Biochemist: A phenylalanine on one of the target's helices sits among several side chains of our 65-residue minibinder. The target is a GP-PDE domain-containing protein from Nostocales.

Its sequence is: MVEILAHRGNIIGSDYQRENQVSACKECLDLGFGLELDVRTYKNNLYAKHDQVTSEQTQSWTEIVEVVKNYPQLTIAINIKDTGNENALIKSIFQLNLLKVFLFDLELVVGIENYDSFTSVYKSLNSQLEIAIRVSDKGETLERAIESTSNVVWLDEFDSFWLSQQVIHKLNLAGKKVYAVAPDLHKHSANISLARCQEFAAWNVAGICTDYPIMLRDLLKEI

The starting binder is: MTRAERRARFTREERGYEDVRDKALAKLREVDASDDGDPEQREFLLQIIAVAMKFLQEAYERIAQ

Folding the sequences together gives this model.
């Protein structure tokens, strides 16, 4: 069964007032969806927000973790947005025994060359930490992902629908657990996005990240 | 050689290692200036700096040739 991750906790499309909020997270988890969430550091504390944090009243990461810990069977993908407090993030994951968590977009923090040398430092804090490797049309190549020690791949179509069945098949044969970003994260209509997600599911991705998790689940049940 | 001259000779990735090291050093100074700085955060930052400096040393050796 293809996992469905609710992008920023969205359910019926992008909703700026609900994204990354603990109430939205709980609603998604109660419905059986995993989550994709953005984490940032501000004044040495962790917050959930896609953009730069400017207020201590921003949704705290601690409140989210207190909810997420009750759904250990659901996958949580964490977009790490900045540097300096990664040890606190990793500690929060493992002190609460969160079982299905991975970080992604670390390429934006440490670069793509020698990626494994940097991720080894993150993993030294906990050997069970999963850090995805990204494959995209922004220069992060399929070959880099296949050669990496990472077990999880994050697939992103920024500028074109470049993914194919052959690409997904190669990653699956290499033993990678593959998560794909739905086109709705890049401003495509729900109809275009859901049609693409049906292709991803037919190509046997492990999971899909979308702003329309309910509609996607209903669509995939009809197959 | 000035920082600007050196960075003009660096590749994009080599400039990235310098940026990673500089950001981690800035955070390390904040931790060291704090009365309640987290020793685990400090050790993580030192390890990140060490990795970045390894690749920066290779960059310096490359442009010296």
């Amino acid at each position: 069964m293809v996992e469905i991750l609710a992008h920023r906790g969205n359910i019926i499309g992008s909703d700026y007032q609900r994204e990354n909020q603990v109430s939205a997270c709980k609603e998604c988890l109660d419905l059986g969806f995993g989550l994709e969430l953005d984490v940032r550091t501000y004044k040495n504390n962790l917050y959930a927000k896609h953009d730069q944090v400017t207020s201590e009243q921003t949704q705290s990461w601690t409140e989210i973790v207190e909810v997420v810990k009750n759904y250990p069977q659901l996958t949580i993908a964490i977009n790490i947005k900045d540097t300096g407090n990664e040890n606190a993030l990793i500690k929060s994951i493992f002190q609460l025994n969160l079982l299905k968590v991975f970080l992604f977009d670390l390429e934006l923090v440490v670069g793509i060359e020698n990626y494994d040398s940097f991720t080894s430092v993150y993993k030294s804090l906990n050997s069970q930490l999963e850090i995805a490797i990204r494959v995209s049309d922004k220069g992060e190549t399929l070959e880099r992902a296949i050669e990496s020690t990472s077990n999880v791949v994050w697939l992103d179509e920024f500028d074109s629908f470049w993914l194919s069945q052959q690409v997904i098949h190669k990653l699956n044969l290499a033993g990678k657990k593959v998560y794909a970003v739905a086109p709705d994260l890049h401003k495509h209509s729900a109809n275009i996005s859901l049609a693409r997600c049906q292709e991803f599911a037919a190509w046997n991705v492990a999971g899909i990240c979308t702003d329309y998790p309910i509609m996607l689940r209903d669509l995939l049940k009809e197959i | 050689m000035t920082r600007a001259e050196r960075r003009a000779r660096f590749t994009r990735e080599e400039r990235g290692y310098e940026d990673v090291r500089d950001k981690a050093l800035a955070k390390l100074r904040e931790v060291d200036a704090s009365d309640d700085g987290d020793p685990e955060q400090r050790e993580f930052l030192l390890q990140i700096i060490a990795v970045a400096m390894k690749f920066l040393q290779e960059a310096y050796e490359r442009i010296a040739q």

Structural biologist: That is target Phe118. The binder's third helix lies along its helix, while the binder's second helix reaches neighbouring target loops. All structures and outcomes here are computed predictions, untested by experiment.

Biochemist: What does the binder mutation Val51Ile do?

Structural biologist: Predicted affinity decreases sharply. Either side chain rests on target Ser117 and Phe118 from the third helix, but binder Ile48 now loses target Tyr122, and binder Phe55 loses Ser117. The extra carbon may disturb a close fit.

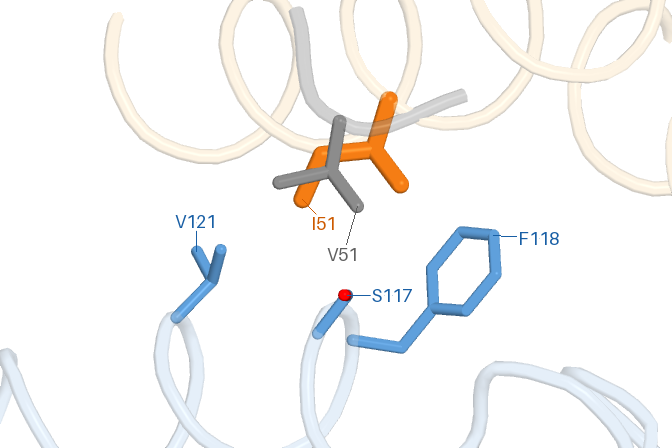
Val51Ile, with the old side chain gray, the new one orange, and target Ser117, Phe118 and Val121 blue. Each close-up shows one of several predicted models, with close polar atoms joined by dashes; the discussion ignores those that don't recur across predictions.

Biochemist: And Gln41Ala, early in that helix?

Structural biologist: It brings a large predicted loss. Glutamine hydrogen-bonds to the backbone of target Gly84 and lies against Asn87. Alanine's methyl group cannot make that bond, which may be why the binder can no longer be placed reliably.

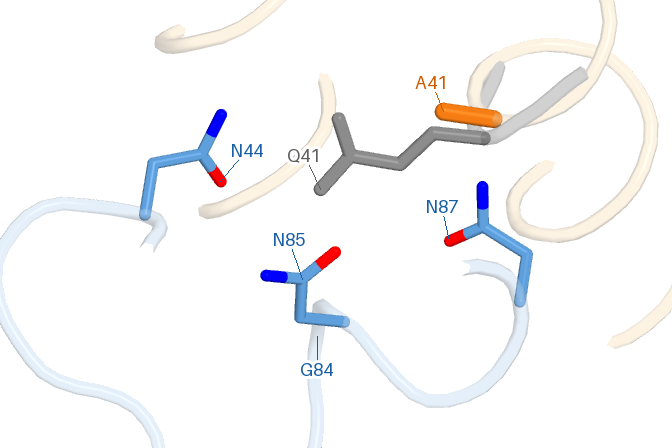
Gln41Ala, laid onto the earlier pose, near target Gly84 and Asn87.

Biochemist: What about Tyr17Met, in the second helix?

Structural biologist: It is predicted to bind much worse. Tyrosine hydrogen-bonds to target Asn114 and the Glu113 backbone while touching Phe118. Methionine touches target Val110, Asn114 and Phe118 but makes neither bond, and binder Glu13 loses its bonds to the target backbone too. Packing alone seems a poor substitute.

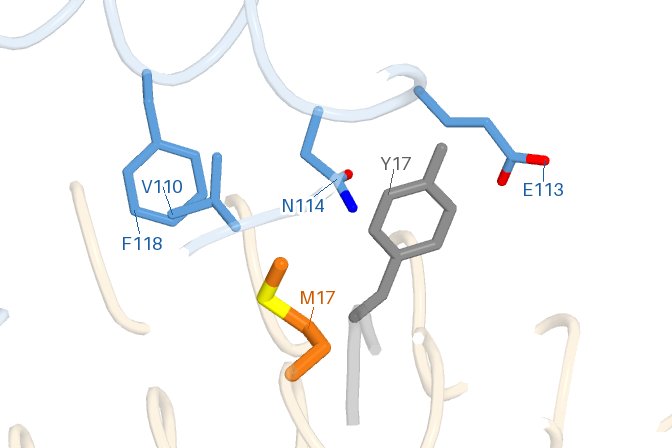
Tyr17Met beside target Val110, Glu113, Asn114 and Phe118.

Biochemist: Asp38Pro, in the loop between those helices?

Structural biologist: Predicted affinity falls steeply. Aspartate hydrogen-bonds to target Asn87, whereas the variant has no dependable binding mode. Proline removes the carboxylate and restricts the backbone, and either could matter.

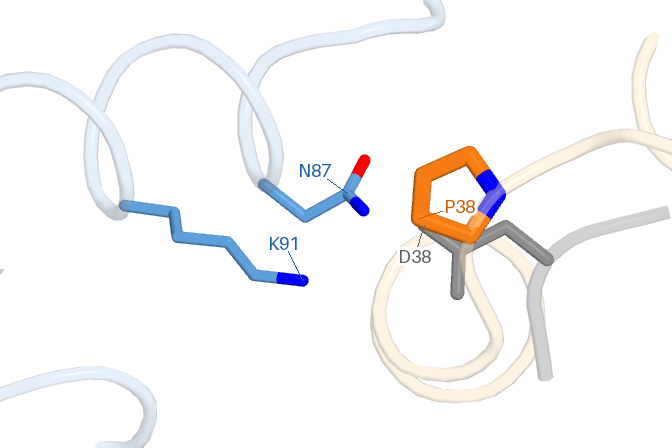
Asp38Pro, laid onto the earlier pose, near target Asn87 and Lys91.

Biochemist: How does Glu40Ser fare?

Structural biologist: It gives a large predicted loss. This third-helix position trades a salt bridge with target Lys91 for a hydrogen bond to Asn87. A short, neutral side chain probably cannot replace the charge pair.

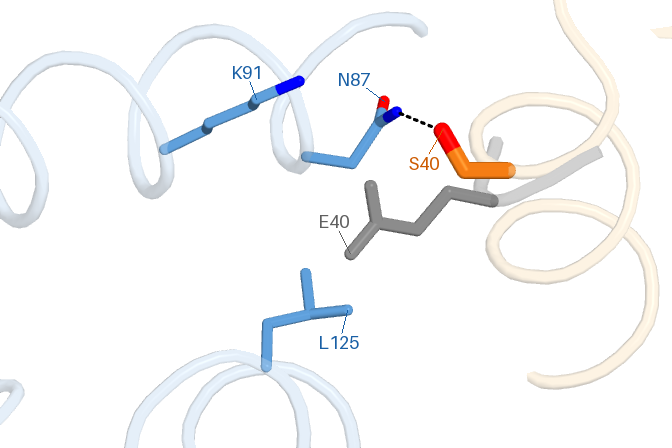
Glu40Ser with target Asn87, Lys91 and Leu125.

Biochemist: And Glu13Asp, in the second helix?

Structural biologist: Predicted affinity increases, making this the current lead. Glutamate lies along target Gly111 to Glu113 and bonds to that loop's backbone. The shorter aspartate gives up those bonds and stays against the like-charged Glu113. Meanwhile, binder Arg12 bonds to the target Lys138 backbone, and binder Tyr17 and Val20 reach target Ile112 and Leu108. The helix may settle better, though this mixed exchange gives no clear cause.

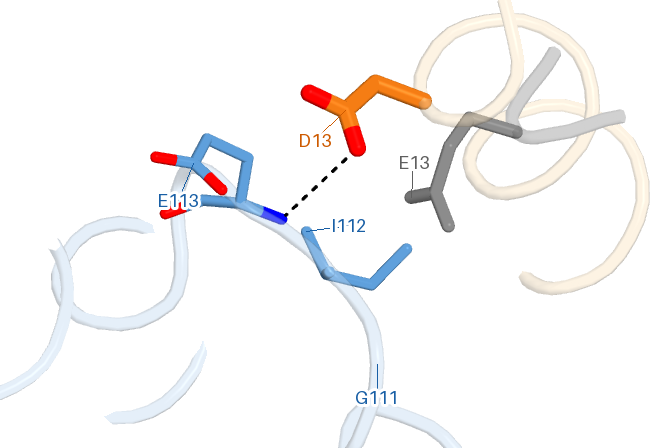
Glu13Asp beside target Gly111, Ile112 and Glu113.

Biochemist: Building on that, what does Val51His do?

Structural biologist: It is predicted to bind far worse. Histidine leaves valine's place on target Ser117 and Phe118 to touch Val121 and hydrogen-bond to Ser124. The whole binder shifts, suggesting that the polar ring fits the original spot poorly.

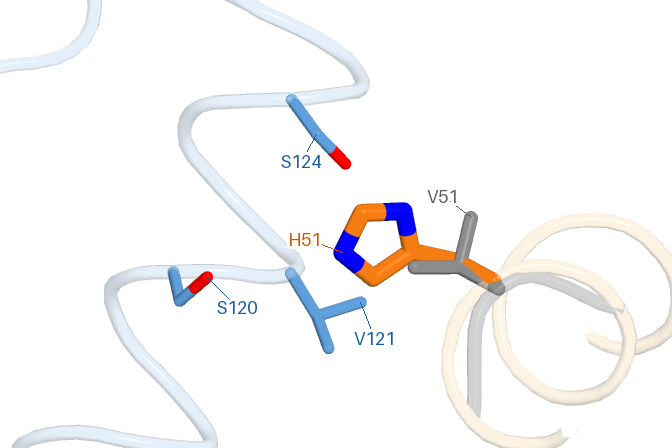
Val51His, with the old binder laid onto the new pose, near target Val121 and Ser124.

Biochemist: What happens with Tyr17Phe?

Structural biologist: Predicted affinity decreases greatly. The ring keeps target Asn114 and Phe118 but loses Ile112, and binder Arg12 releases target Lys138. The hydroxyl seems to help position this region, although Tyr17 shows no hydrogen bond to the target in the current lead.

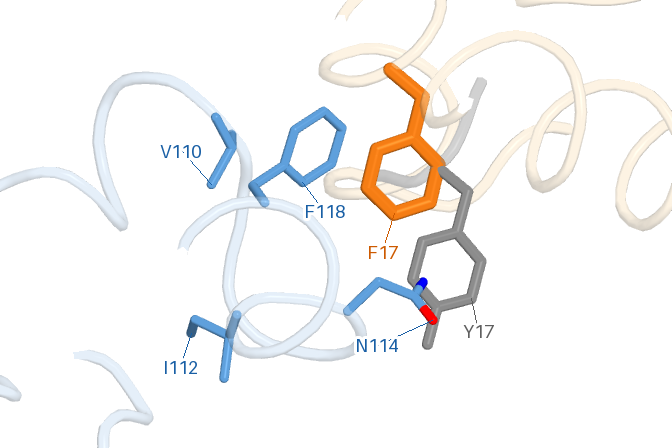
Tyr17Phe among target Val110, Ile112, Asn114 and Phe118.

Biochemist: And Phe44Lys, in the third helix?

Structural biologist: The predicted loss is large. Phenylalanine nestles among target Glu86, Val121, Tyr122 and Leu125, and with lysine no convincing complex emerges. Burying a charge in this mostly nonpolar patch is probably costly, as is losing the ring.

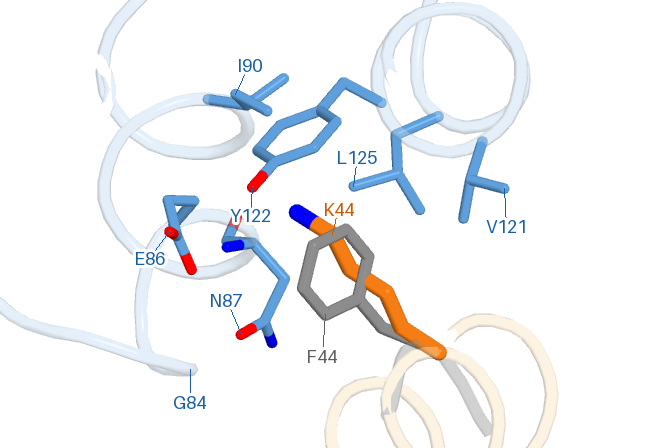
Phe44Lys, laid onto the earlier pose, among target Glu86, Val121, Tyr122 and Leu125.

Biochemist: Next door, Leu45Arg?

Structural biologist: That is predicted to bind much worse. Leucine sits against target Gly84, while the arginine variant's placement is uncertain. A long, charged side chain may be hard to accommodate so near the target backbone.

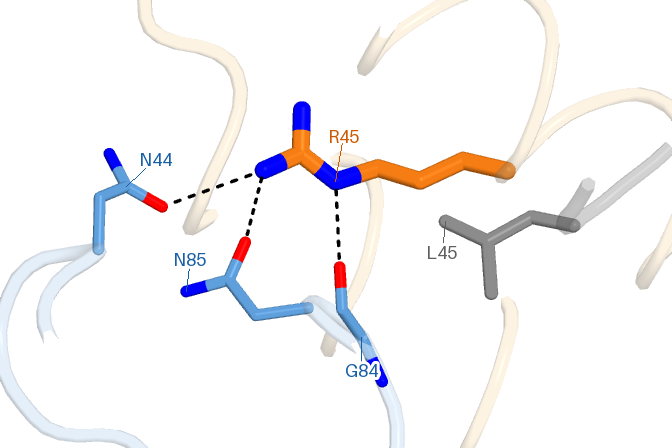
Leu45Arg near target Asn44, Gly84 and Asn85.

Biochemist: What does the round with Phe55Ile show?

Structural biologist: A steep decrease in predicted affinity. Farther along the third helix, phenylalanine covers target Asn114, Ser117 and Phe118. Isoleucine misses Ser117, and second-helix contacts rearrange. A broad ring appears to suit this surface better than a branched chain.

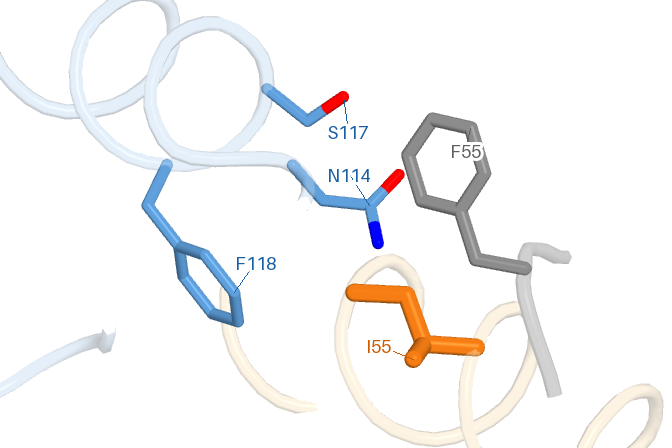
Phe55Ile against target Asn114, Ser117 and Phe118.

Biochemist: How about Leu45His?

Structural biologist: It produces a large predicted loss. Histidine only grazes target Gly84, where leucine packed. Binder Lys27 and Glu30 gain hydrogen bonds to target Asn44, but binder Arg12 and Asp13 lose contacts. Leucine's nonpolar shape may help seat the binder.

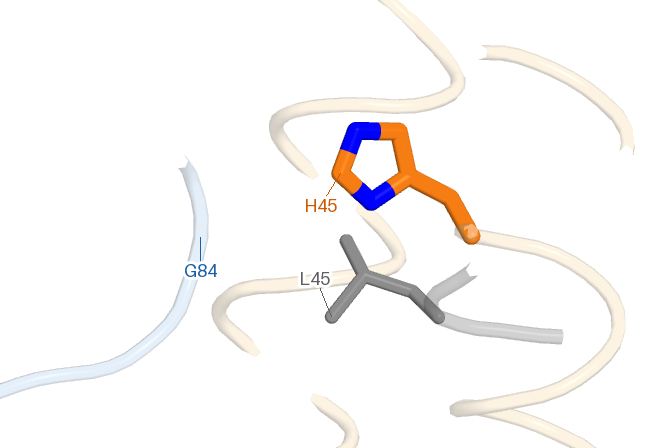
Leu45His beside target Gly84.

Biochemist: And Asp13Met?

Structural biologist: Predicted affinity decreases. Methionine still touches target Glu113, without the charge repulsion, and binder Arg9 gains a salt bridge there. However, the contacts with target Lys138, Ile112 and Leu108 that arrived with aspartate disappear, which may outweigh the better electrostatics.

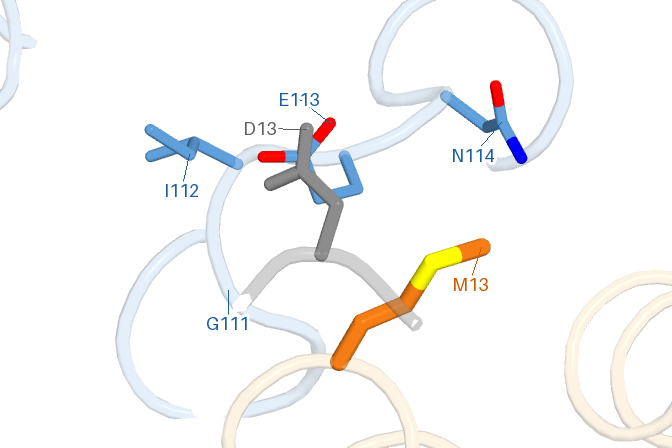
Asp13Met along target Gly111 to Asn114.

Biochemist: What comes of Val51Tyr?

Structural biologist: It is predicted to bind far worse. No trustworthy arrangement emerges, plausibly because tyrosine is too bulky for valine's space against target Ser117 and Phe118.

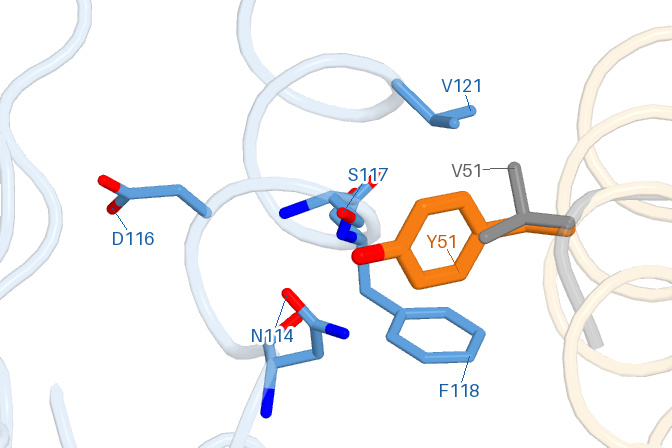
Val51Tyr, laid onto the earlier pose, near target Ser117, Phe118 and Val121.

Biochemist: And Lys27Gly, in the second helix?

Structural biologist: It gives a predicted gain and joins Asp13 in the current lead. Lysine touched target Gly84 and hydrogen-bonded to Asn85, whereas glycine makes no lasting contact. Binder Gln41 now rests against Asn85, and binder Asp13 reaches target Gly111 and the Ile112 backbone. Removing lysine may let other residues settle closer. The Lys138 and Leu108 contacts vanish here too, so they cannot alone explain earlier outcomes.

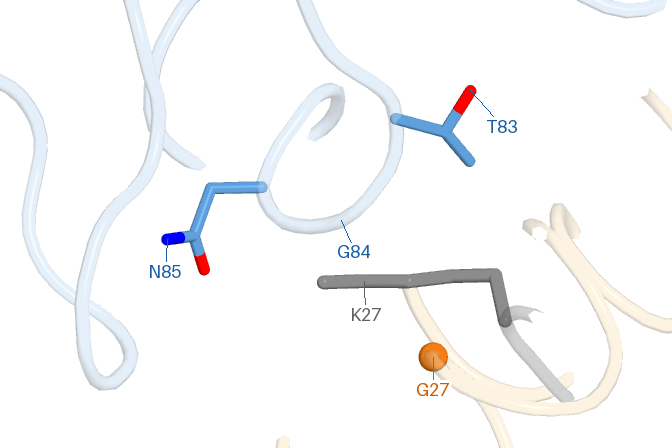
Lys27Gly beside target Thr83, Gly84 and Asn85.

Biochemist: On that background, Phe44Met?

Structural biologist: Predicted affinity drops sharply, and the binder has no well-defined position. Methionine is nonpolar but flexible, so the patch around target Val121, Tyr122 and Leu125 seems to need the ring's shape as well.

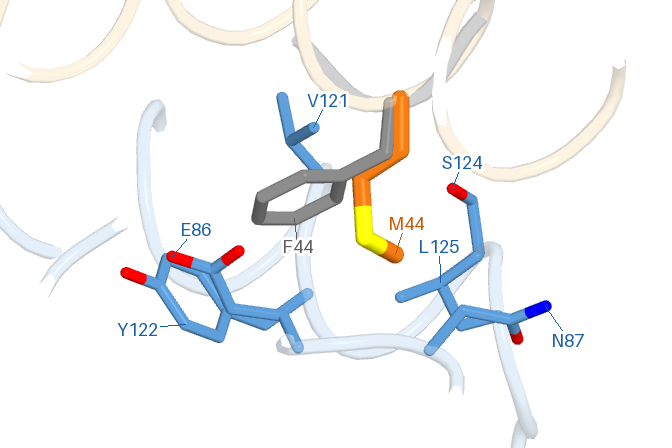
Phe44Met, laid onto the earlier pose, among target Glu86, Val121, Tyr122 and Leu125.

Biochemist: What about Val51Ala?

Structural biologist: A large predicted loss, with no reliable docking. Alanine probably leaves a gap where valine meets target Ser117 and Phe118. Since the larger replacements also lose, the fit appears tightly limited in size.

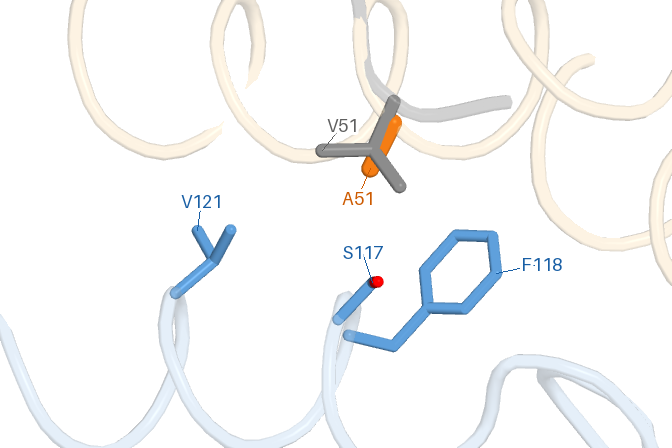
Val51Ala, laid onto the earlier pose, near target Ser117, Phe118 and Val121.

Biochemist: Which design comes out best overall?

Structural biologist: Glu13Asp/Lys27Gly, which has a confidently modelled interface and is predicted to bind far better than the start.

Its sequence is: MTRAERRARFTRDERGYEDVRDKALAGLREVDASDDGDPEQREFLLQIIAVAMKFLQEAYERIAQ

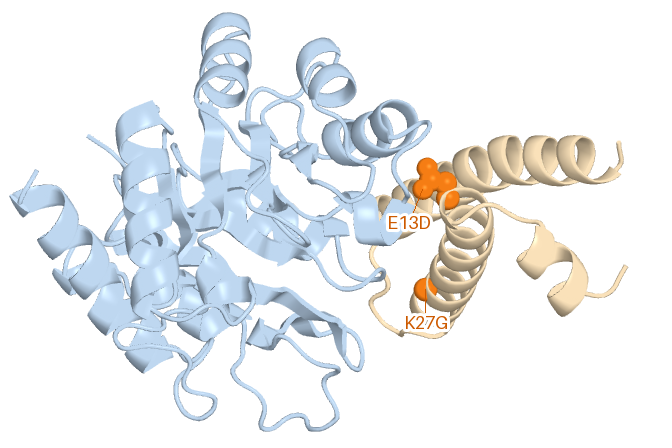
The final complex, with the target pale blue, the binder pale orange and the Glu13Asp/Lys27Gly positions as orange spheres.

Biochemist: So what does this target want from a binder?

Structural biologist: The predictions favor a closely fitted nonpolar face on the binder: aromatic Phe44 against target Val121, Tyr122 and Leu125, compact Val51 and broad Phe55 over target Ser117 and Phe118, and leucine retained at 45. Around it they favor polar partners, with binder Asp38 bonding to target Asn87, Glu40 pairing with target Lys91, and Gln41 bonding to the target backbone around Gly84.

On the binder's second helix, they prefer tyrosine with its hydroxyl at 17, a short aspartate at 13 that ends up bonding to the backbone of target Ile112 and Glu113, and glycine over lysine at 27. They argue against resizing Val51, replacing the aromatic rings, putting charged or polar groups at 44 or 45, and stripping away the polar anchors.